# A Minibinder for a Nuclear Transport Factor 2 Family Protein: Mutations at a Two-Helix Interface

The target is a nuclear transport factor 2 family protein from Streptosporangiaceae.

Target sequence: MGSVNLLNGRRFVMVSSTASVVDPERPTEFLYQEADGVVWGSYTGDTVIHGRFVGTRDGDQVTISYVHALKAGGQAGGQSDSRVETEADGRLRLVEEFRFKGDDTRHVSVCTEVVTA

Starting binder sequence: MSEEEMDKKLEKALKIMRELAKSDVTYYKKEYGNKSPREIERLAQKFLDALAEEFLENFREKRERRKRQ

Every structure and every outcome below is computed, not measured: binding was judged from models of the complex and from how favorable their interfaces appeared.

## F47->M

The first parent is the starting binder itself. Its F47, on the second helix, lies against H50, G51, R52, V67 and H68 of the target. The mutation swaps this aromatic ring for the flexible, unbranched side chain of methionine.

The F47->M design will presumably show stronger predicted binding than the parent, so it becomes the new parent. M47 keeps V67 and H68, gives up H50, G51 and R52, and reaches A69 and Q75 instead. Elsewhere, the binder's E57 gains a salt bridge with K101 of the target, while S23 loses its hydrogen bond to R52. A flexible hydrophobic chain may simply suit this patch better than a rigid ring.

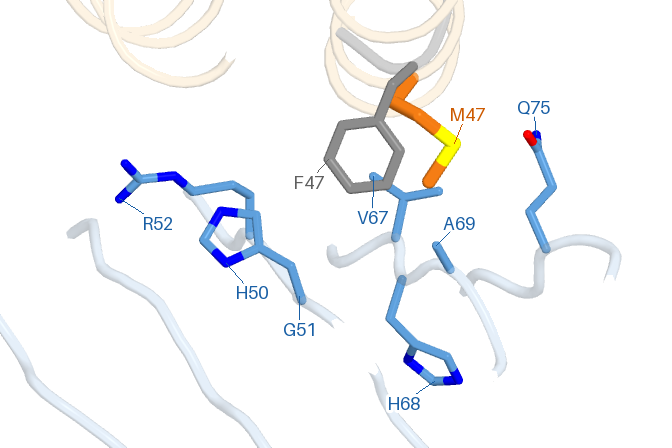
Close-up of F47->M, with the old side chain in gray, the new one in orange and the target's residues, among them V67, H68, A69 and Q75, in blue. Throughout, dashed lines are the polar contacts of just the one model drawn; the description keeps to bonds found in a majority of the models.

## F55->M

F55, also on the second helix, covers V54 and G55 of the target. Methionine is again the replacement for a phenylalanine.

Scoring of F55->M against the target places it far below the parent in predicted binding, and the parent stays. M55 still meets V54 but no longer G55, and the salt bridge between the binder's E57 and K101 disappears. K62 does gain a hydrogen bond to T56. The likely reason for the drop is the loss of the broad, flat aromatic surface over V54 and G55.

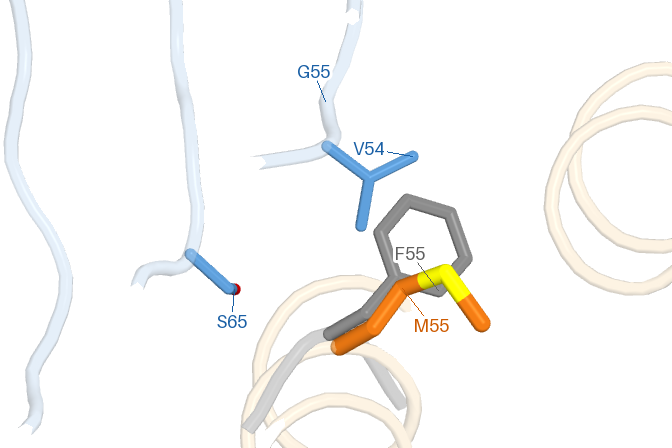
Close-up of F55->M beside V54, G55 and S65 of the target.

## E54->D, F55->H and R66->Y

E54 is well connected in the parent. Its backbone hydrogen-bonds to S65 and Q79, and its side chain sits against G78 and forms a salt bridge with K101. Aspartate keeps the charge on a shorter chain. F55 covers V54 and G55 and becomes the more polar histidine, while R66, near the end of the helix and only grazing D58, becomes tyrosine.

Relative to the parent, the three mutations together make the predicted interaction with the target much weaker, and they are dropped. D54 has only slight contact with S65, G78 and Q79, and its salt bridge is gone. H55 still reaches V54 and G55, and Y66 finds no lasting partner. The shorter acid probably cannot hold K101, but the design doesn't separate that loss from the effects of the other two changes.

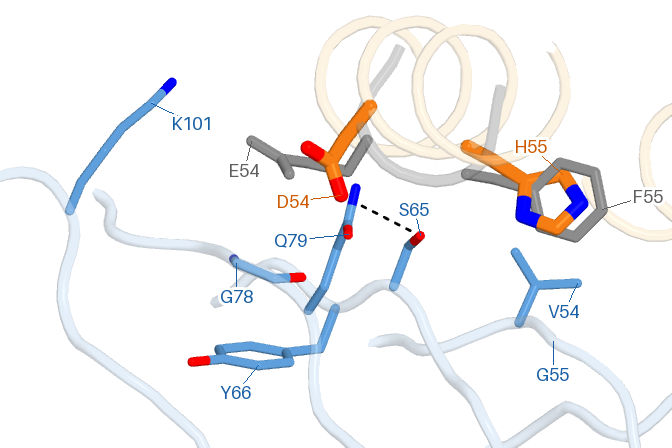
Close-up of E54->D and F55->H, with V54, G55, S65, Q79 and K101 among the target residues drawn.

## L20->F and Y32->L

L20, on the first helix, rests on W40 and R52 of the target. Y32, in the loop between the helices, lightly touches I49 and A69. One mutation brings in an aromatic ring and the other takes one away.

If the binder takes on L20->F and Y32->L, its predicted engagement with the target will likely be enhanced, and both are carried forward. F20 keeps W40 and R52, and L32 settles against I49. S23 and K62 gain hydrogen bonds to R52 and T56, and D24 now meets H50. An aromatic ring is a natural neighbor for a tryptophan and an arginine, which may help, though the two mutations were not tested apart.

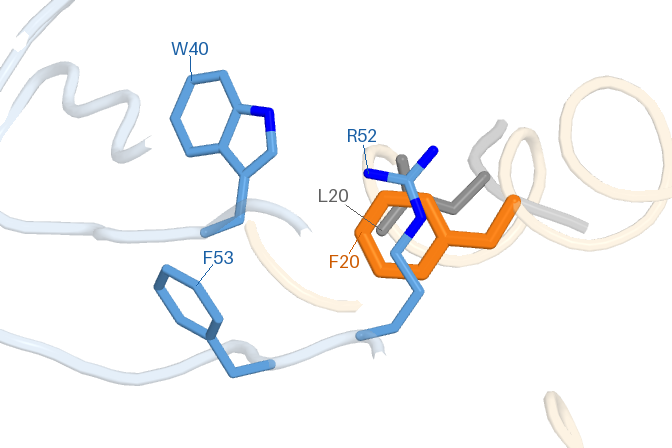
Close-up of L20->F beside W40, R52 and F53 of the target.

## A50->F

A50, on the second helix, is small and just reaches V67 and Q75 of the target. Phenylalanine adds a large hydrophobic ring.

The effect of A50->F on predicted binding is listed as null, and the parent stays. F50 does make more of the position, lying against V67, G77 and K101. At the same time, the binder's E54 loses its packing against G78, and N58 loses a hydrogen bond to S65. The new contacts and the lost ones may roughly cancel.

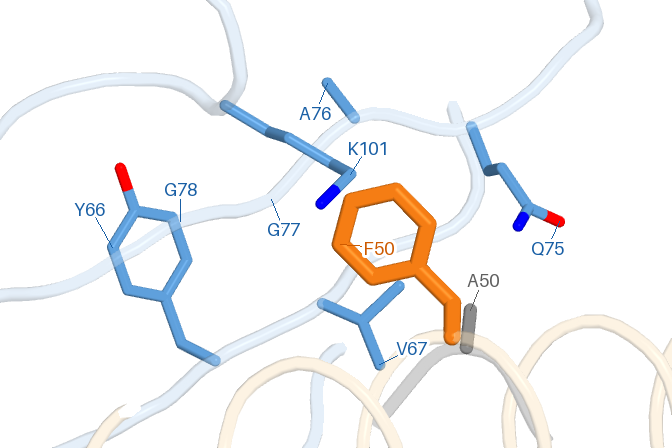
Close-up of A50->F, with V67, Q75, G77 and K101 among the target residues drawn.

## I16->F, M47->V and E54->Y

I16, on the first helix, sits against W40 of the target. M47 covers V67, H68, A69 and Q75. E54 holds S65 and Q79 through its backbone, and G78 and K101 through its side chain. The mutations enlarge the first residue, shorten the second and remove the charge from the third.

On this prediction, the three changes would make binding much weaker, and none is kept. The modelled complex is too uncertain for any new contacts to be read from it. Losing the negative charge opposite K101 is one plausible cause, but the three mutations can't be told apart here.

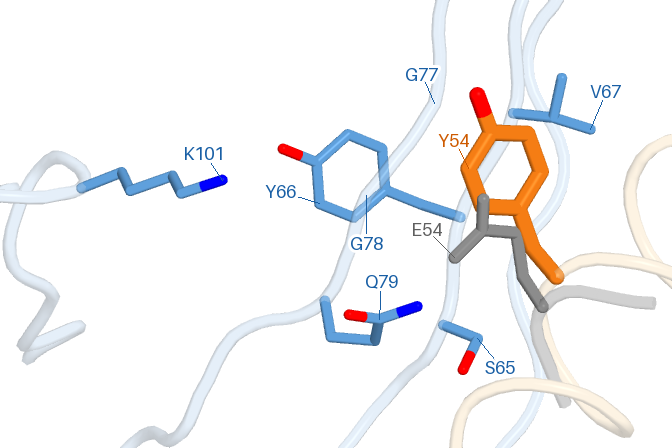
Close-up of E54->Y, with S65, V67, G78, Q79 and K101 among the target residues drawn.

## I16->M, K46->V and E57->A

I16 again starts out against W40. K46, on the second helix, grazes Q75, and E57, further along, forms a salt bridge with K101 of the target. Alanine at 57 removes that charge.

The variant with all three mutations will presumably show weaker predicted binding than the parent, which stays in place. M16 still meets W40 and V46 still grazes Q75, so those two sites look little changed. A57 has only a light touch on Q79, and E54 loses its packing against G78. The missing salt bridge is the clearest difference and probably matters, although no single mutation is isolated.

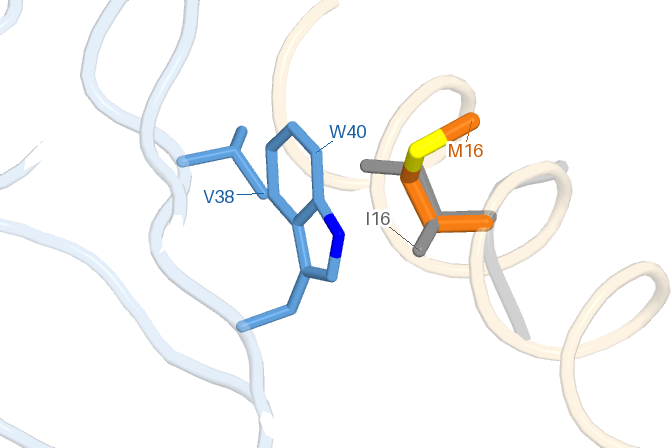
Close-up of I16->M beside V38 and W40 of the target.

## Y28->F, A50->F and K62->Q

Y28, on the first helix, lies against I49 and H50 of the target. A50 lightly touches V67 and Q75, and K62, late in the second helix, hydrogen-bonds to T56. The mutations remove a hydroxyl, add a ring and replace a charged side chain with a neutral polar one.

Scoring of the triple mutant against the target places it above the parent in predicted binding, and all three changes are carried forward. F28 keeps I49 and H50 and adds A69. F50 reaches V67, G77 and K101, and Q62 keeps the hydrogen bond to T56. Since A50->F alone came out level on this same parent, the gain seems to need at least one of its companions, but which one is unresolved.

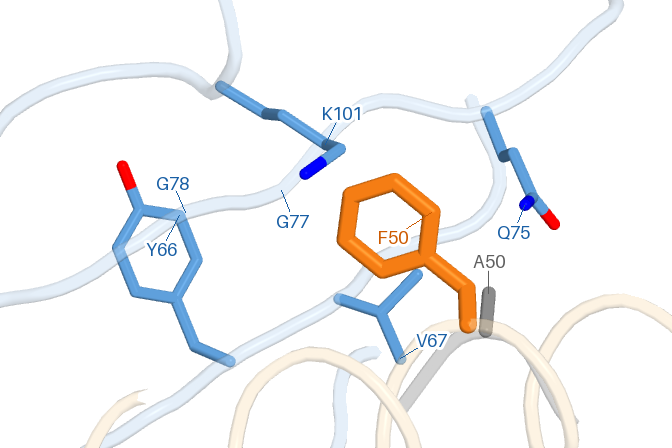
Close-up of A50->F, with V67, Q75, G77 and K101 among the target residues drawn.

## F55->W

F55 still covers V54 and G55. Tryptophan keeps the aromatic character but is larger.

Relative to the parent, F55->W makes the predicted interaction with the target weaker, and it is not kept. W55 stays on V54 but loses G55. The bulkier ring system probably fits less well beside the small glycine.

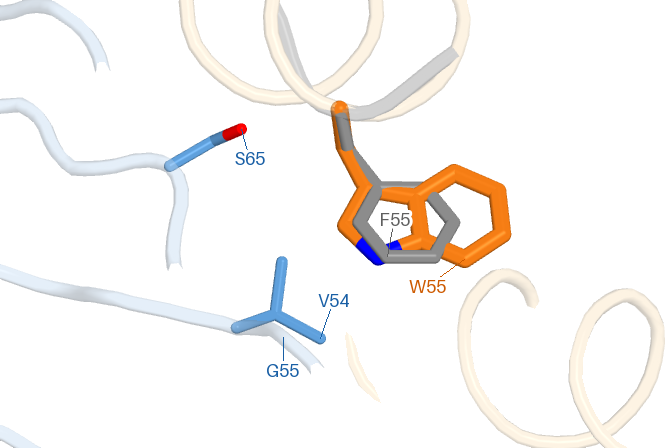
Close-up of F55->W beside V54, G55 and S65 of the target.

## A13->L, E54->K and F55->L

A13, on the first helix, brushes V38 and V54 of the target. E54 now hydrogen-bonds to Q79 with its side chain as well, alongside its backbone bonds to S65 and Q79 and its salt bridge with K101. F55 covers V54 and G55. The mutations enlarge the alanine, reverse the charge at 54 and remove the ring at 55.

If the binder takes on these three mutations, its predicted engagement with the target will likely be impaired, so the parent remains. L13 gains firm contact with V38, V54 and G55, but L55 retains only V54. K54 keeps its backbone bonds yet loses K101, as expected when two positive charges face each other. That repulsion may contribute, but the mutations are not separated.

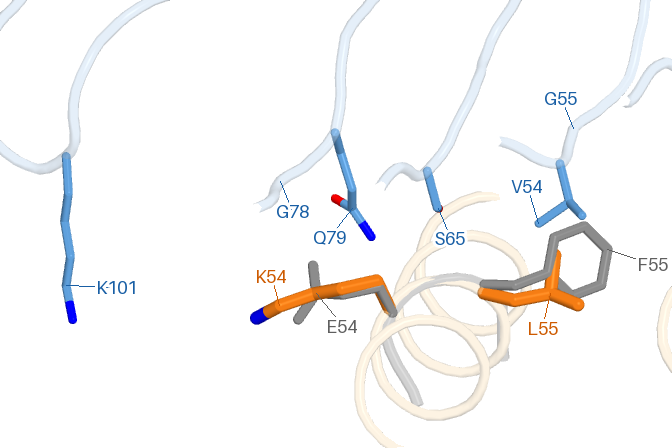
Close-up of E54->K and F55->L, with V54, G55, S65, Q79 and K101 among the target residues drawn.

## K9->L, D24->R and K46->R

K9, on the first helix, rests on G37 and V38 of the target. D24, further along, hydrogen-bonds to H50 and forms a salt bridge with R52. K46 sits against Q75. Of the three mutations, D24->R is the one that reverses a charge.

The effect of the combination on predicted binding is listed as unfavorable, and the parent stays. L9 keeps G37 and V38, and R46 adds a hydrogen bond to Q75. R24, however, has no steady contact with the target, and the binder's K12 loses its salt bridge with D36. Placing a positive charge near R52 is the likeliest fault, though it was not tested alone.

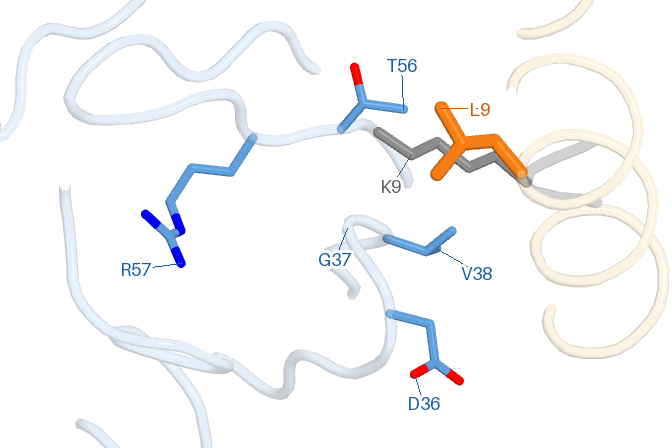
Close-up of K9->L, with D36, G37, V38 and T56 among the target residues drawn.

## T26->E and Y27->V

T26, on the first helix, makes no steady contact with the target. Its neighbor Y27 lies against I49 and H50 and hydrogen-bonds to the backbone of I49. Valine removes both the ring and the hydroxyl.

On this prediction, the pair would make binding no different, and the parent is retained. E26 still touches nothing steadily, and V27 keeps only H50. The binder's E31 moves onto I49 and M47 onto H68, which may make up for what the tyrosine gave.

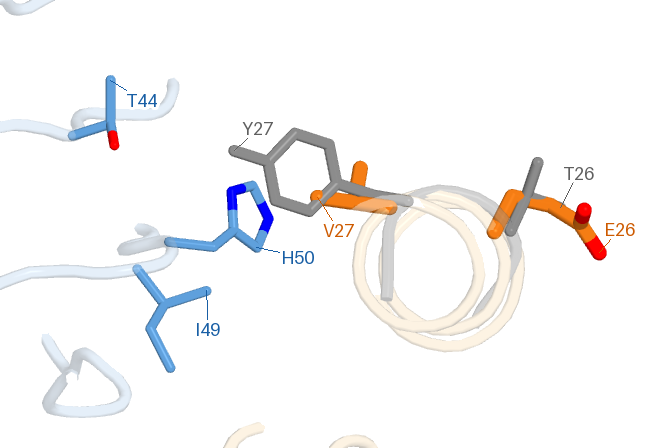
Close-up of Y27->V and T26->E beside T44, I49 and H50 of the target.

## L51->F

L51, near the middle of the second helix, touches R52, V54, S65, Y66 and V67 of the target. Phenylalanine is also hydrophobic, but larger and more rigid.

The L51->F design will presumably show far weaker predicted binding than the parent, and it is not carried forward. F51 keeps most of the old contacts, exchanging Y66 for F53, so its own contacts don't explain the size of the drop. Around it, the binder's D24 loses its packing on H50 and F55 loses G55. The larger ring may be crowding its surroundings.

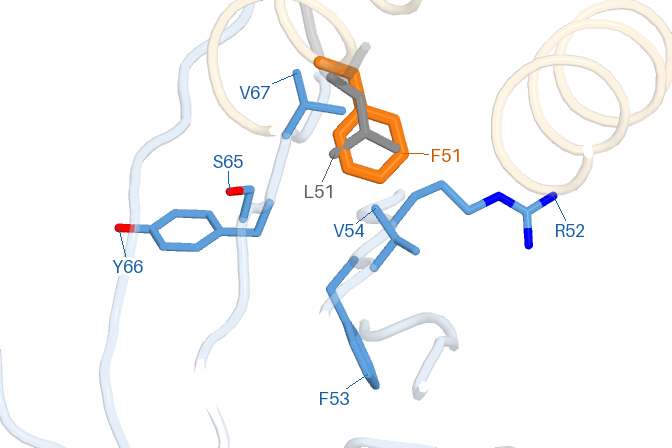
Close-up of L51->F, with R52, F53, V54, Y66 and V67 among the target residues drawn.

## E19->R and S23->E

E19, on the first helix, has no steady partner on the target, while S23, one turn on, hydrogen-bonds to R52. The mutations put a positive charge at 19 and a negative one at 23.

Scoring of the pair against the target places it level with the parent in predicted binding, and the parent stays. R19 merely brushes W40. E23 replaces the hydrogen bond with a salt bridge to R52, a sensible match of charges that brings no predicted gain in this pairing.

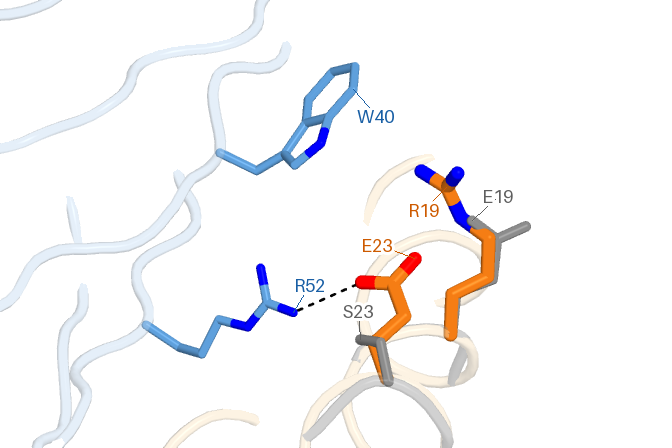
Close-up of S23->E and E19->R beside W40 and R52 of the target.

## K9->A, A13->G and F59->I

K9 rests on G37 and V38, A13 brushes V38 and V54, and F59, on the second helix, brushes T56 of the target. All three residues become smaller.

Relative to the parent, the three mutations together make the predicted interaction neither stronger nor weaker, and they are not adopted. A9 has only light contact with V38 and T56, while G13 and I59 touch what their predecessors touched. These residues were mostly marginal to begin with, which may be why so little changes.

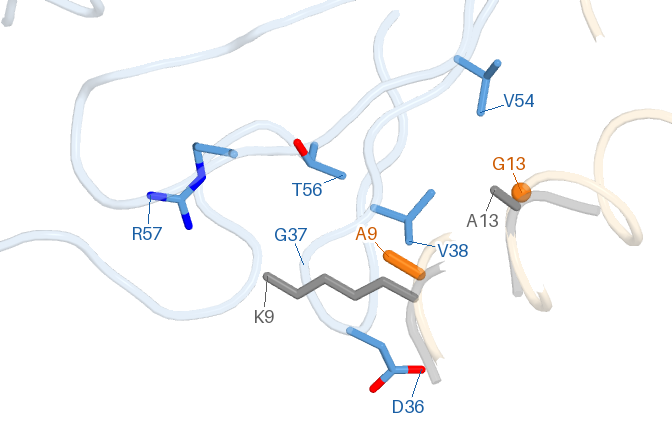
Close-up of K9->A and A13->G, with G37, V38, V54 and T56 among the target residues drawn.

## S23->Q

S23 hydrogen-bonds to R52 of the target. Glutamine is longer but still polar and uncharged.

If the binder takes on S23->Q, its predicted engagement with the target will likely be preserved, and the parent stays. Q23 makes the same hydrogen bond to R52. With the interaction retained, a level result is unsurprising.

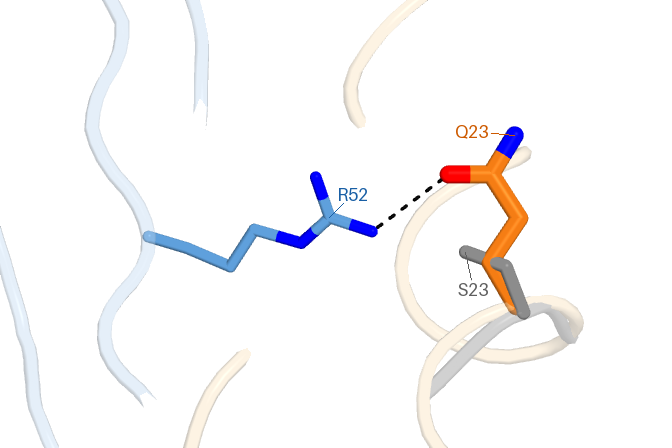
Close-up of S23->Q beside R52 of the target.

## M17->D and E57->Y

M17, on the first helix, lies against V54 of the target, and E57 forms a salt bridge with K101. One mutation introduces a negative charge and the other removes one.

The effect of the pair on predicted binding is listed as unfavorable, and neither mutation is kept. D17 still touches V54 and gains a salt bridge with R52, but S23 loses its hydrogen bond to that same arginine. Y57 has no steady contact with the target. The loss of the charge pair with K101 probably counts against the design, though the two mutations are not separated.

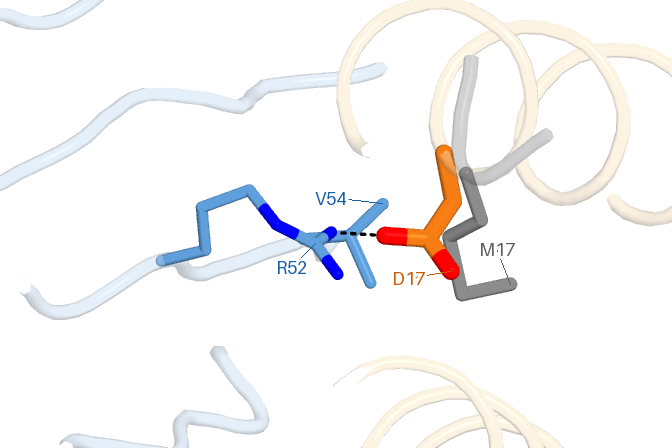
Close-up of M17->D beside R52 and V54 of the target.

## K9->N, L51->F and E54->Q

K9 rests on G37 and V38, L51 touches R52, V54, S65, Y66 and V67, and E54 holds S65, Q79 and K101. Glutamine at 54 is about the size of glutamate but carries no charge.

On this prediction, the three changes would make binding much weaker, and the parent stands. N9 sits against V38 and T56, and F51 keeps all the leucine's contacts and adds F53. Q54 keeps its backbone bonds but loses the salt bridge with K101. L51->F was also far weaker in prediction when tested alone, so it probably accounts for much of the drop here.

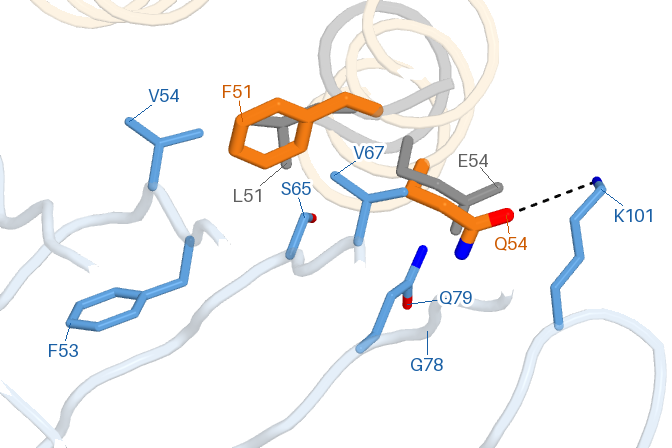
Close-up of L51->F and E54->Q, with F53, V54, S65, V67, Q79 and K101 among the target residues drawn.

## The final design

The best design overall is the parent that came from Y28->F, A50->F and K62->Q. It also carries F47->M, L20->F and Y32->L, and it is predicted to bind far better than the starting binder.

Final binder sequence: MSEEEMDKKLEKALKIMREFAKSDVTYFKKELGNKSPREIERLAQKMLDFLAEEFLENFREQRERRKRQ

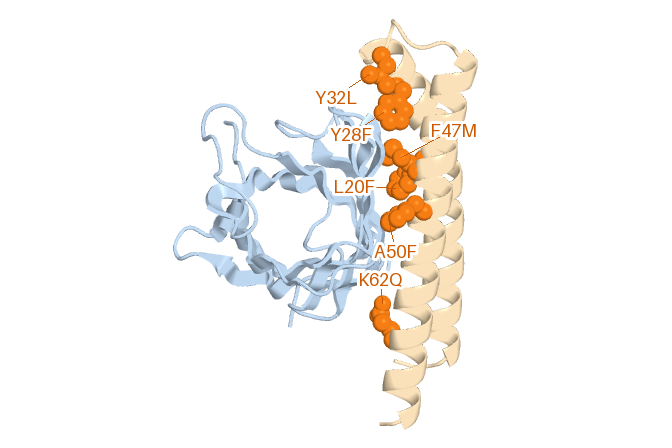
The whole final complex, with the target in pale blue, the binder in pale orange and the side chains that differ from the start as orange spheres.

## What this target wants from a binder

The predictions favor a hydrophobic core on the second helix, with its shapes chosen site by site. Position 55 wants phenylalanine over V54 and G55: methionine and tryptophan each lower the prediction alone, and histidine and leucine appear only in weaker combinations. Position 51 wants leucine, not phenylalanine. Position 47 prefers methionine to phenylalanine. Phenylalanine at 50 is neutral alone but belongs to a favorable trio.

Beside that core, the target's K101 calls for negative charge. E54 and E57 both supply it, and every combination that replaced either one is predicted to be weaker, although neither was changed alone. Keeping both glutamates is the cautious choice.

On the first helix, phenylalanine at 20, against W40 and R52, came in with a favorable pair. D24 suits H50 and R52, and a positive charge there is best avoided, with the caution that it was tested only in company. K12 pairs with D36 and was never varied.

Other positions look more forgiving. Serine and glutamine at 23 are predicted to be equivalent, and glutamate there is level alongside E19->R. Valine at 27 is tolerated alongside T26->E. Position 9 accepts alanine in one neutral combination.

The broader lesson is that a larger side chain or an added contact is no guarantee of a better prediction. What to avoid here is extra bulk at 51 or 55, and the loss of negative charge facing K101.